Q: The target is bacterial thioredoxin: MAGIQDVSSQAFDAVIRDSQVPVLVDFWADWCAPCKAMEPMLEEMNQLLGGRVRFVKVNVDEARQIAIRYQIQSVPTLLVFQAGRPVDTITGVPPRFTLRDRIEKHVL

The starting nanobody, numbered sequentially along its chain, is: QVQLQESGGGLVQAGGSLRLSCAASGNTSSIDAMGWYRQAPGKEREFVAGIQGGVTSYADSVKGRFTISRDNAKNTVYLQMNSLKPEDTAVYYCAAALRGSLFLYWGQGTQVTVSS

Computed backbone of the complex, before any changes:
């Protein structure tokens, strides 16, 4: 499945900087069971909004410096980037309609 | 400020079962997630199972064979390991994540050895 890419600490800045569409970043960890349970909803959003939003994920245990830079204090946390800058933060697991609405506000 | 103590490890034949326990003490009201990792000789520590807010998750290699559960009254998490294989041989570590922090607290580890 051409699903949500796990982005390394080394690749992160290029992904954010070079994207022509907003980037939704899913910050997750292996120990975070709600993060794993949220994956099907994120895959569904990727199917609905792919091409207009780029979906990636970052493992906070493997990319600690990225998590620190953006002040990620809990998982799951969804961070939306636009033009290289964070423009929205969603902590916890949002309801499906809330997630879609929040993402679509950044898609023009 | 959280201490974790594992128990229940040992030697078991392939196909057998073991139940690991991890008792938490100290500032246990701040614990958000608990889980198990394991480390085989010469390998990196890997995630096994986790529980957070009643939601469980498992590594693919143990799904259907291992079950994690938590007794909040006792601040204890359990790992029921069934259908054990020699490749499950490792030191098993309990881990806890506190609310508002990504830092993991670790137990001392308990040895599980599965003989063929």
């Amino acid at each position: 499945m051409a699903g949500i890419q796990d982005v390394s600490s080394q690749a992160f800045d290029a992904v954010i900087r070079d994207s022509q569409v907003p980037v939704l970043v899913d910050f997750w960890a292996d120990w975070c069971a709600p993060c794993k349970a949220m994956e099907p909803m994120l895959e569904e959003m990727n199917q609905l909004l792919g091409g207009r939003v780029r979906f990636v994920k970052v493992n906070v245990d493997e990319a600690r410096q990225i998590a620190i830079r953006y002040q990620i204090q809990s998982v799951p946390t969804l961070l939306v980037f636009q033009a290289g800058r964070p423009v929205d933060t969603i902590t916890g697991v949002p309801p499906r309609f809330t997630l879609r609405d929040r993402i679509e506000k950044h898609v023009l | 400020q959280v201490q974790l103590q594992e128990s229940g490890g040992g030697l078991v034949q392939a196909g057998g079962s073991l139940r690991l326990s991890c008792a938490a003490s100290g500032n246990t009201s701040s614990i958000d997630a608990m889980g198990w990792y394991r480390q085989a000789p010469g390998k990196e520590r890997e995630f096994v199972a986790g529980i957070q807010g009643g939601v469980t998750s498992y590594a693919d290699s143990v799904k259907g064979r291992f079950t994690i559960s938590r007794d909040n009254a006792k601040n204890t998490v359990y790992l029921q390991m069934n259908s054990l294989k020699p490749e499950d041989t490792a030191v098993y570590y309990c881990a806890a994540a506190l609310r508002g922090s990504l830092f993991l607290y670790w137990g001392q580890g308990t040895q599980v050895t599965v003989s063929s």

A: Every structure and outcome here is a model's prediction about the interface, and none is a laboratory measurement.

Q: The first round changes the binder's phenylalanine 103 to tryptophan, in CDR3. Phe103 has no steady contact with the target. What happens?

A: The prediction is essentially unchanged. Trp103 reaches the target's Arg64, but the contact brings no evident gain, and the starting design remains the reference.

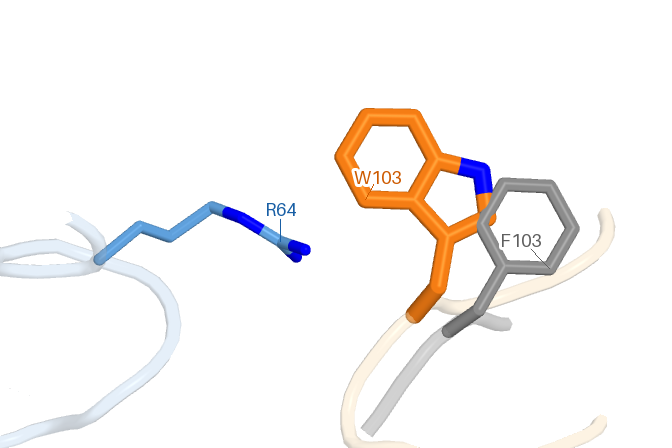
Phenylalanine 103 to tryptophan near Arg64, with the old side chain gray, the new one orange and target residues blue. In every panel, a dashed line is a polar contact in that particular model; the text goes by what most predictions agree on, which may be fewer bonds.

Q: What about serine 57 to asparagine, in CDR2? The serine rests against the target's Ala33.

A: It outperforms in silico and becomes the reference. Asn57 keeps that contact, adds one with the target's Lys36 and hydrogen bonds to the backbone of its Asp30. The longer amide side chain probably reaches a polar partner that serine cannot.

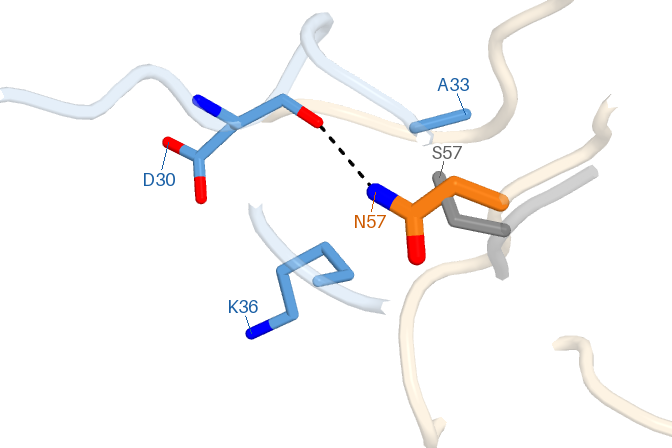
Serine 57 to asparagine, with the target's Asp30, Ala33 and Lys36.

Q: With Asn57 in place, take serine 101 to arginine and phenylalanine 103 to arginine. These CDR3 residues only graze the target's Gln73 and Arg64, respectively.

A: The pair comes out far behind, and the model cannot place the binder with confidence. Extra positive charge near the target's Arg64 may be unfavorable, but neither mutation can be blamed individually.

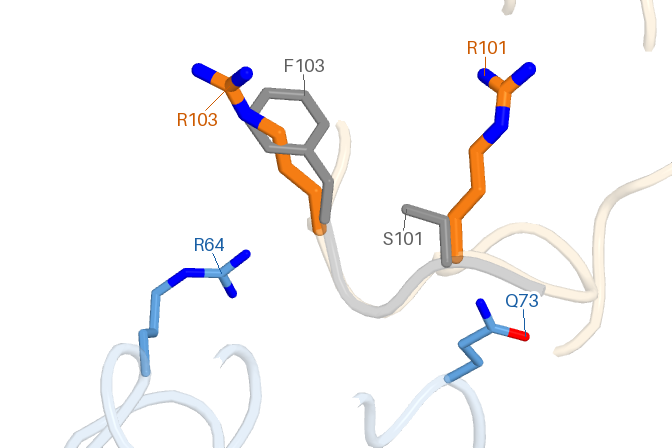
Serine 101 to arginine and phenylalanine 103 to arginine, with the target's Arg64 and Gln73.

Q: And glutamine 52 to valine with leucine 102 to histidine? Gln52, in CDR2, lies against the target's Pro34. Leu102, in CDR3, touches its Trp31, Val60, Ile72, Gln73, Ser74 and Val75.

A: The predicted effect is strongly negative, with no reliable binding arrangement. A polar ring may suit that largely hydrophobic patch poorly, and valine lacks glutamine's reach and amide. Either mutation could be responsible.

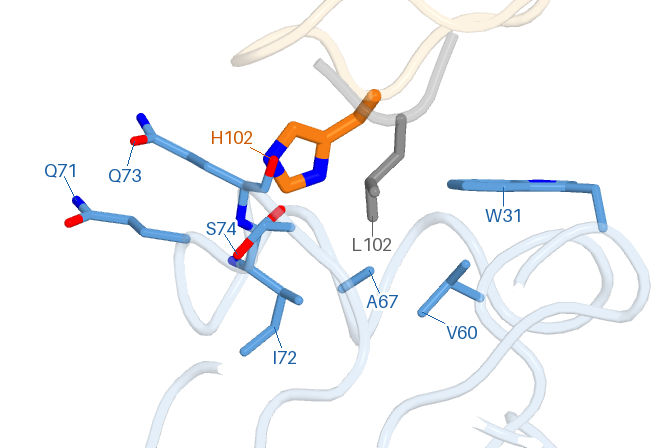
Leucine 102 to histidine, overlaid on the earlier design's pose near the target's Trp31, Val60 and Ile72.

Q: How does phenylalanine 103 to tryptophan fare now that the reference carries Asn57? Here Phe103 brushes the target's Arg64.

A: This time it underperforms. Trp103 again leans on Arg64, while the binder's Leu102 loses contact with the target's Trp31. The larger ring may shift the loop, though the contacts do not establish why the two backgrounds respond differently.

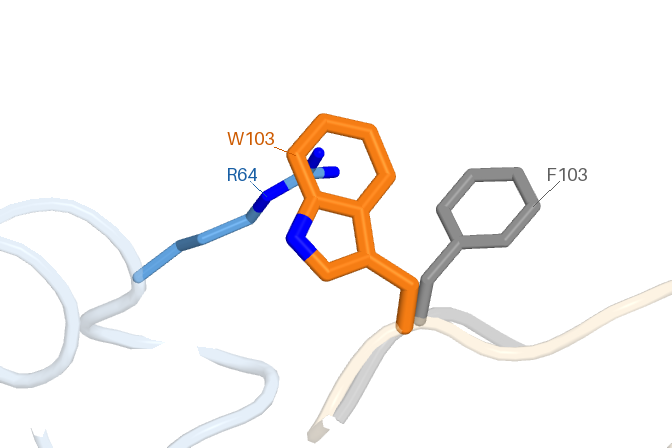
Phenylalanine 103 to tryptophan, beside the target's Arg64.

Q: What does glutamine 52 to leucine do alone, at the contact with the target's Pro34?

A: It falls far behind in the prediction, and the binder's placement becomes uncertain. Leucine could in principle cover a proline ring, so the loss suggests that glutamine's polar tip or shape matters.

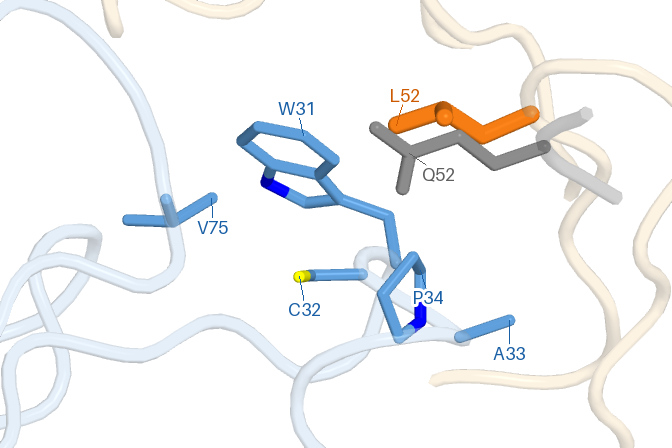
Glutamine 52 to leucine, with the target's Trp31, Cys32, Ala33, Pro34 and Val75.

Q: Suppose the same residue beside the target's Pro34 keeps its shape: glutamine 52 to glutamate.

A: That also underperforms badly, leaving no trustworthy model of the complex. Glutamate adds a negative charge and cannot donate a hydrogen bond. Together with leucine, this points to a need for the neutral amide.

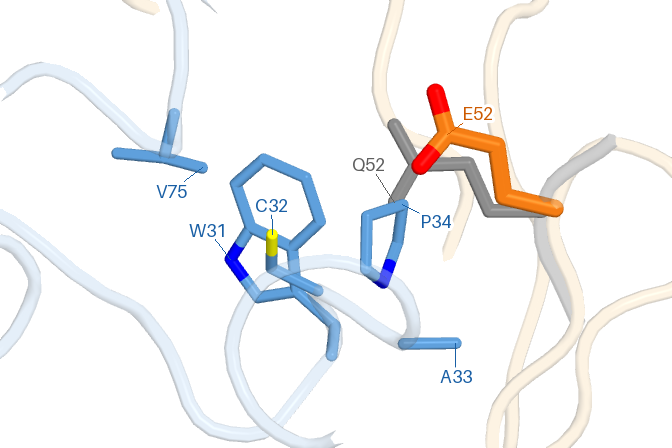
Glutamine 52 to glutamate, overlaid on the earlier design's pose near the target's Cys32, Ala33 and Pro34.

Q: Next is leucine 102 to phenylalanine. The leucine spans the target's Trp31, Val60 and the stretch from Ile72 to Val75.

A: The predicted effect is negative, and the docking is too uncertain to read contacts from. Phenylalanine is still hydrophobic, so its broad, rigid ring may simply fit this patch less well.

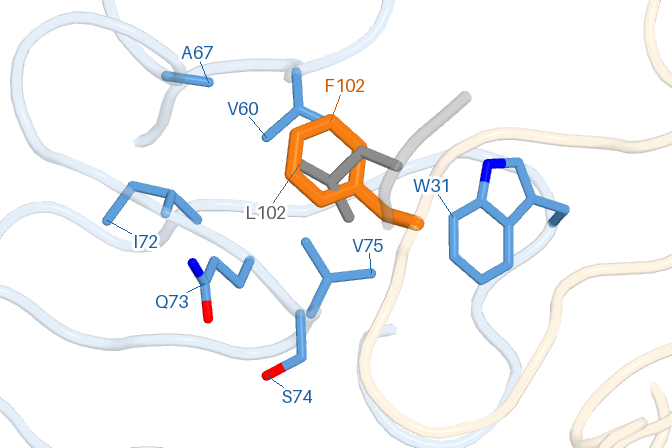
Leucine 102 to phenylalanine, with target residues including Trp31, Val60, Ile72 and Val75.

Q: What if glutamine 52 to glutamate comes with leucine 104 to proline? Gln52 meets the target's Pro34, and Leu104, in CDR3, meets its Trp31.

A: The combination comes out far behind, with no dependable placement. Glutamate alone already does that, so this round says little about the proline.

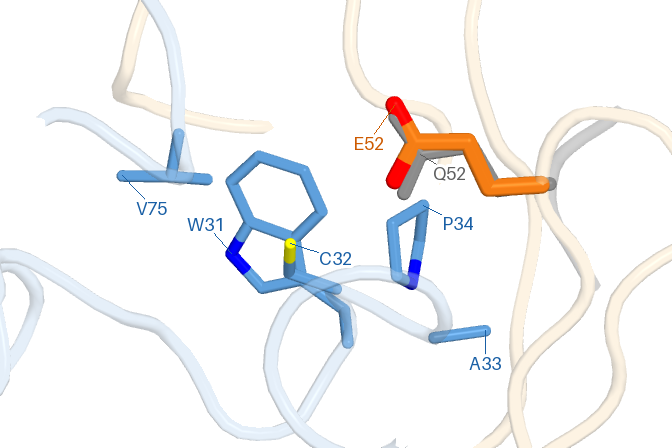
Glutamine 52 to glutamate, overlaid on the earlier design's pose near the target's Trp31, Ala33 and Pro34.

Q: How about leucine 104 to tyrosine, where the leucine sits against the target's Trp31?

A: The variant underperforms by a wide margin, and the model settles on no convincing complex. Aromatic rings can stack, but this site may lack room for a bigger side chain with a polar tip.

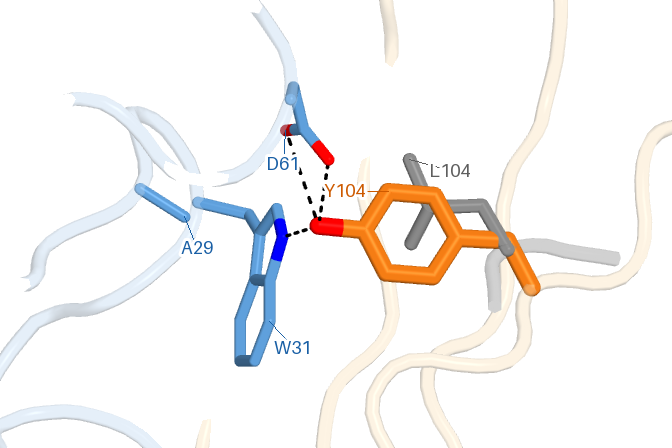
Leucine 104 to tyrosine, with the target's Ala29, Trp31 and Asp61.

Q: And leucine 104 to isoleucine, at that same contact with the target's Trp31?

A: The predicted effect is strongly negative here too, and the binding geometry is unresolved. Isoleucine matches leucine in size and hydrophobicity but branches closer to the backbone, so exact shape seems to matter.

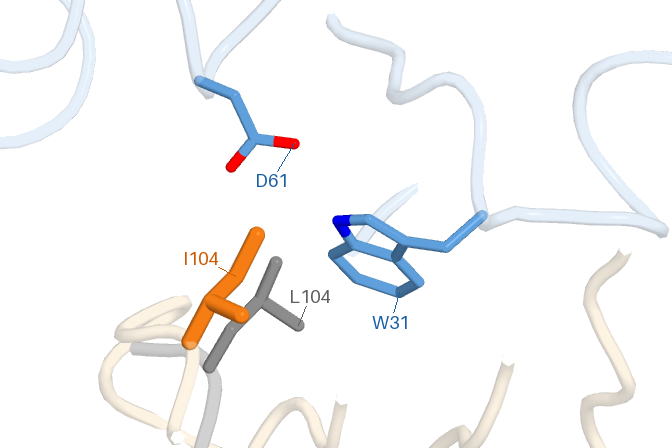
Leucine 104 to isoleucine, with the target's Trp31 and Asp61.

Q: Consider asparagine 57 to tyrosine. Asn57 hydrogen bonds to the target's Asp30 backbone and touches its Ala33 and Lys36.

A: It lands far behind the reference, without a credible docked position. Tyrosine probably cannot reproduce the compact amide's hydrogen bond, and its bulk may crowd the site.

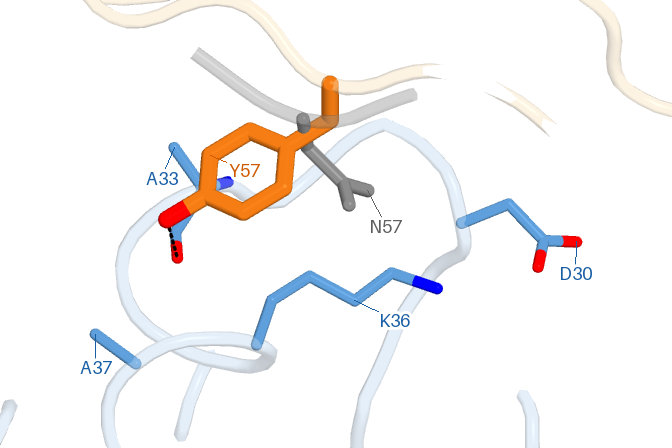
Asparagine 57 to tyrosine, with the target's Asp30, Ala33, Lys36 and Ala37.

Q: Now take serine 101 to isoleucine with leucine 102 to serine. Ser101 skims the target's Gln73, while Leu102 covers the patch around its Val60 and Ile72.

A: Together they underperform severely, and the binder has no well-defined position. Removing most of the hydrophobic side chain at 102 is a plausible cause, although Ile101 may contribute.

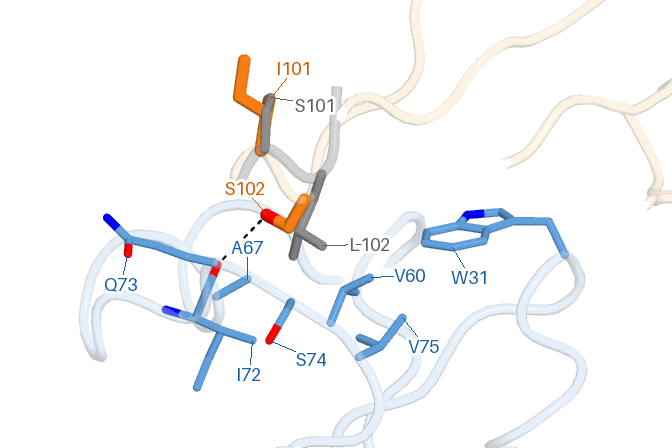
Serine 101 to isoleucine and leucine 102 to serine, with target residues including Val60, Ile72 and Gln73.

Q: What comes of phenylalanine 103 to serine, given the ring's faint contact with the target's Arg64?

A: It comes out about level, so the reference keeps Phe103. Ser103 hydrogen bonds to Arg64, which may offset the loss of the ring, or the position may contribute little in this design.

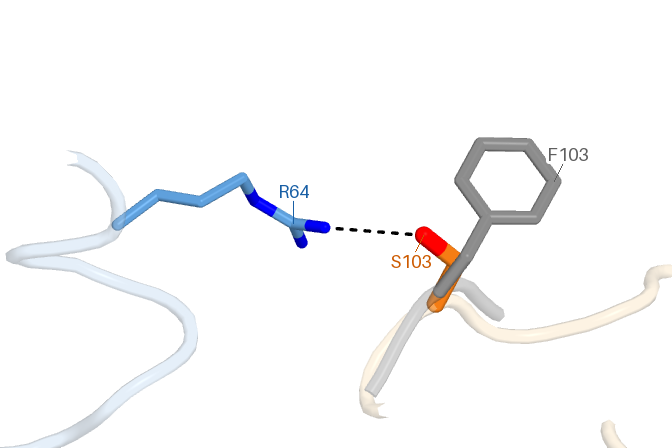
Phenylalanine 103 to serine, beside the target's Arg64.

Q: And leucine 104 to proline by itself, replacing the side chain that lies on the target's Trp31?

A: The predicted effect is sharply negative, and the model is unsure where the binder sits. Proline constrains the backbone and has less reach. Like tyrosine and isoleucine, it presumably cannot reproduce leucine's fit.

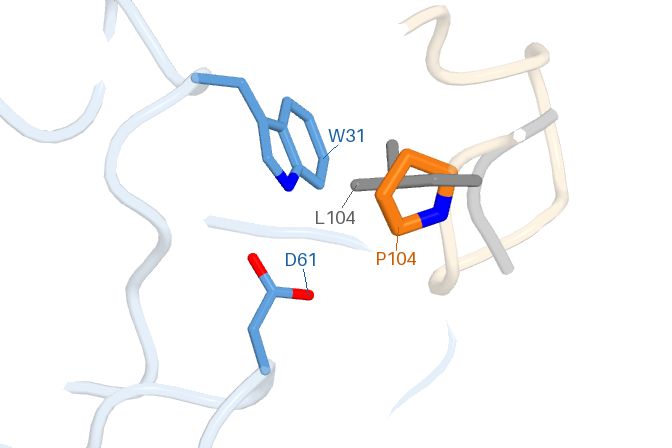
Leucine 104 to proline, with the target's Trp31 and Asp61.

Q: Another round pairs serine 101 to asparagine with leucine 102 to isoleucine. Ser101 lightly touches the target's Gln73, and Leu102 contacts its Trp31, Val60 and Ile72 through Val75.

A: This pair comes out ahead, and both mutations enter the reference. Asn101 still only grazes Gln73. Ile102 keeps Val60, Ile72, Gln73 and Ser74 but gives up Trp31 and Val75, while the binder's Phe103 gains contact with the target's Ile68. The loop may sit more comfortably, though neither mutation can take sole credit.

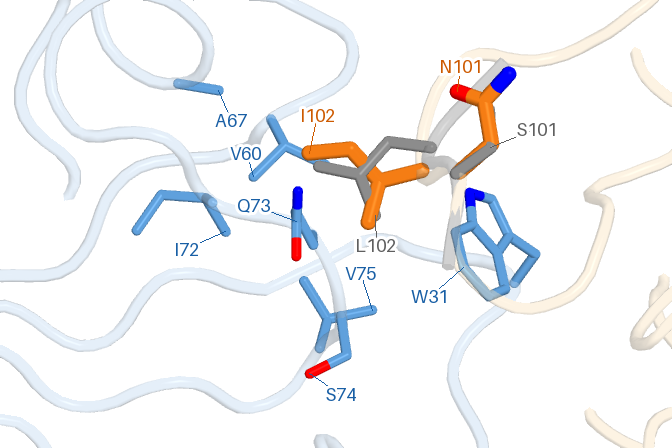
Serine 101 to asparagine and leucine 102 to isoleucine, with target residues including Val60, Ile72, Gln73 and Ser74.

Q: On that reference, what about asparagine 57 to phenylalanine? The asparagine holds a hydrogen bond to the target's Asp30 backbone.

A: It underperforms in silico, so Asn57 stays. Phe57 touches the target's Trp31, Ala33 and Lys36, but the hydrogen bond is gone, and the binder's framework residue Phe47 loses its contact with Trp31. The ring's contacts apparently do not make up for those losses.

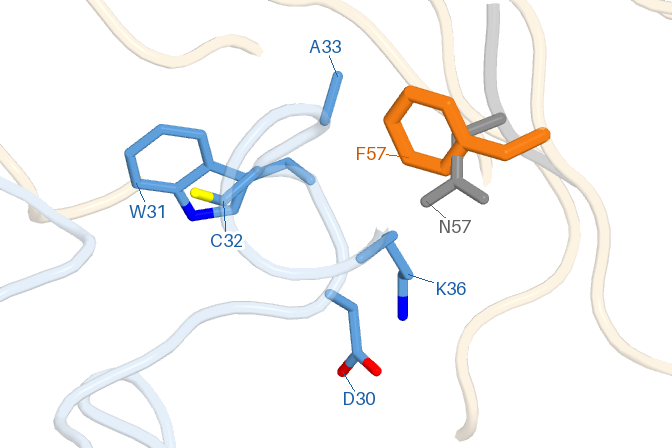
Asparagine 57 to phenylalanine, with the target's Asp30, Trp31, Cys32, Ala33 and Lys36.

Q: And valine 55 to leucine, in CDR2? The valine rests on the target's Ala33.

A: The predicted effect is positive, and the mutation joins the reference. Leu55 keeps Ala33 and extends to the target's Pro34. Its extra length likely covers more of the nonpolar surface at the start of that helix.

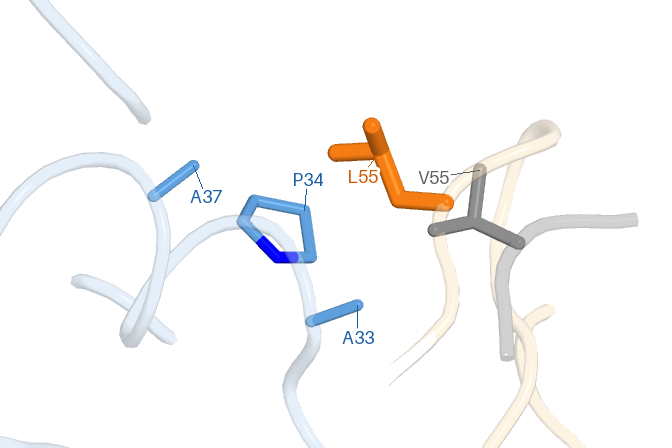
Valine 55 to leucine, with the target's Ala33, Pro34 and Ala37.

Q: Which design is best overall?

A: The one carrying Leu55, Asn57, Asn101 and Ile102. It far outperforms the start in silico, although its predicted interface is only moderately confident.

Its sequence is: QVQLQESGGGLVQAGGSLRLSCAASGNTSSIDAMGWYRQAPGKEREFVAGIQGGLTNYADSVKGRFTISRDNAKNTVYLQMNSLKPEDTAVYYCAAALRGNIFLYWGQGTQVTVSS

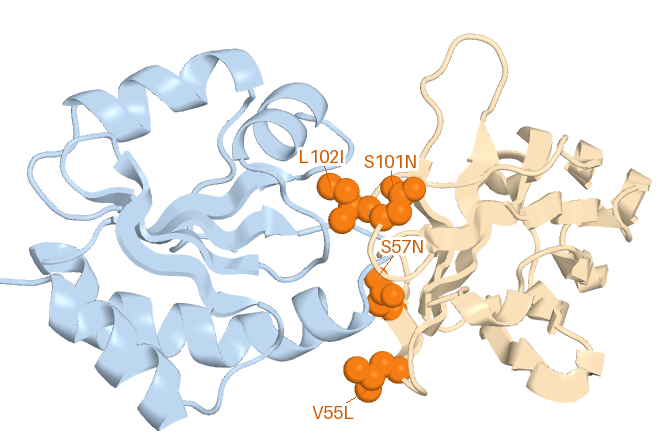
The final complex, with the target pale blue, the binder pale orange and side chains that differ from the start as orange spheres.

Q: What does this target want from a binder?

A: The predictions favor close nonpolar packing around the target's Trp31, supplied by the binder's Ala33, Phe47, Ala97 and Leu104. At 104, leucine is preferred even over isoleucine.

Around the target's Ala33 and Pro34, they favor leucine at binder position 55 and neutral amides at 52 and 57. In the final model, Gln52 hydrogen bonds to the backbone of the target's Ala33, and Asn57 to that of its Asp30.

The target's Val60 and Ile72 patch appears to suit a branched aliphatic residue at 102, best as isoleucine paired with Asn101, whose backbone hydrogen bonds to that of the target's Gln73. Position 103 looks more tolerant, with phenylalanine ending up against the target's Arg64 and Ile68.

The predictions argue against aromatic rings at binder positions 57, 102 and 104, proline at 104, and leucine or glutamate at 52. Polar residues at 102 and arginines at 101 and 103 also look unfavorable, though that evidence comes only from paired mutations.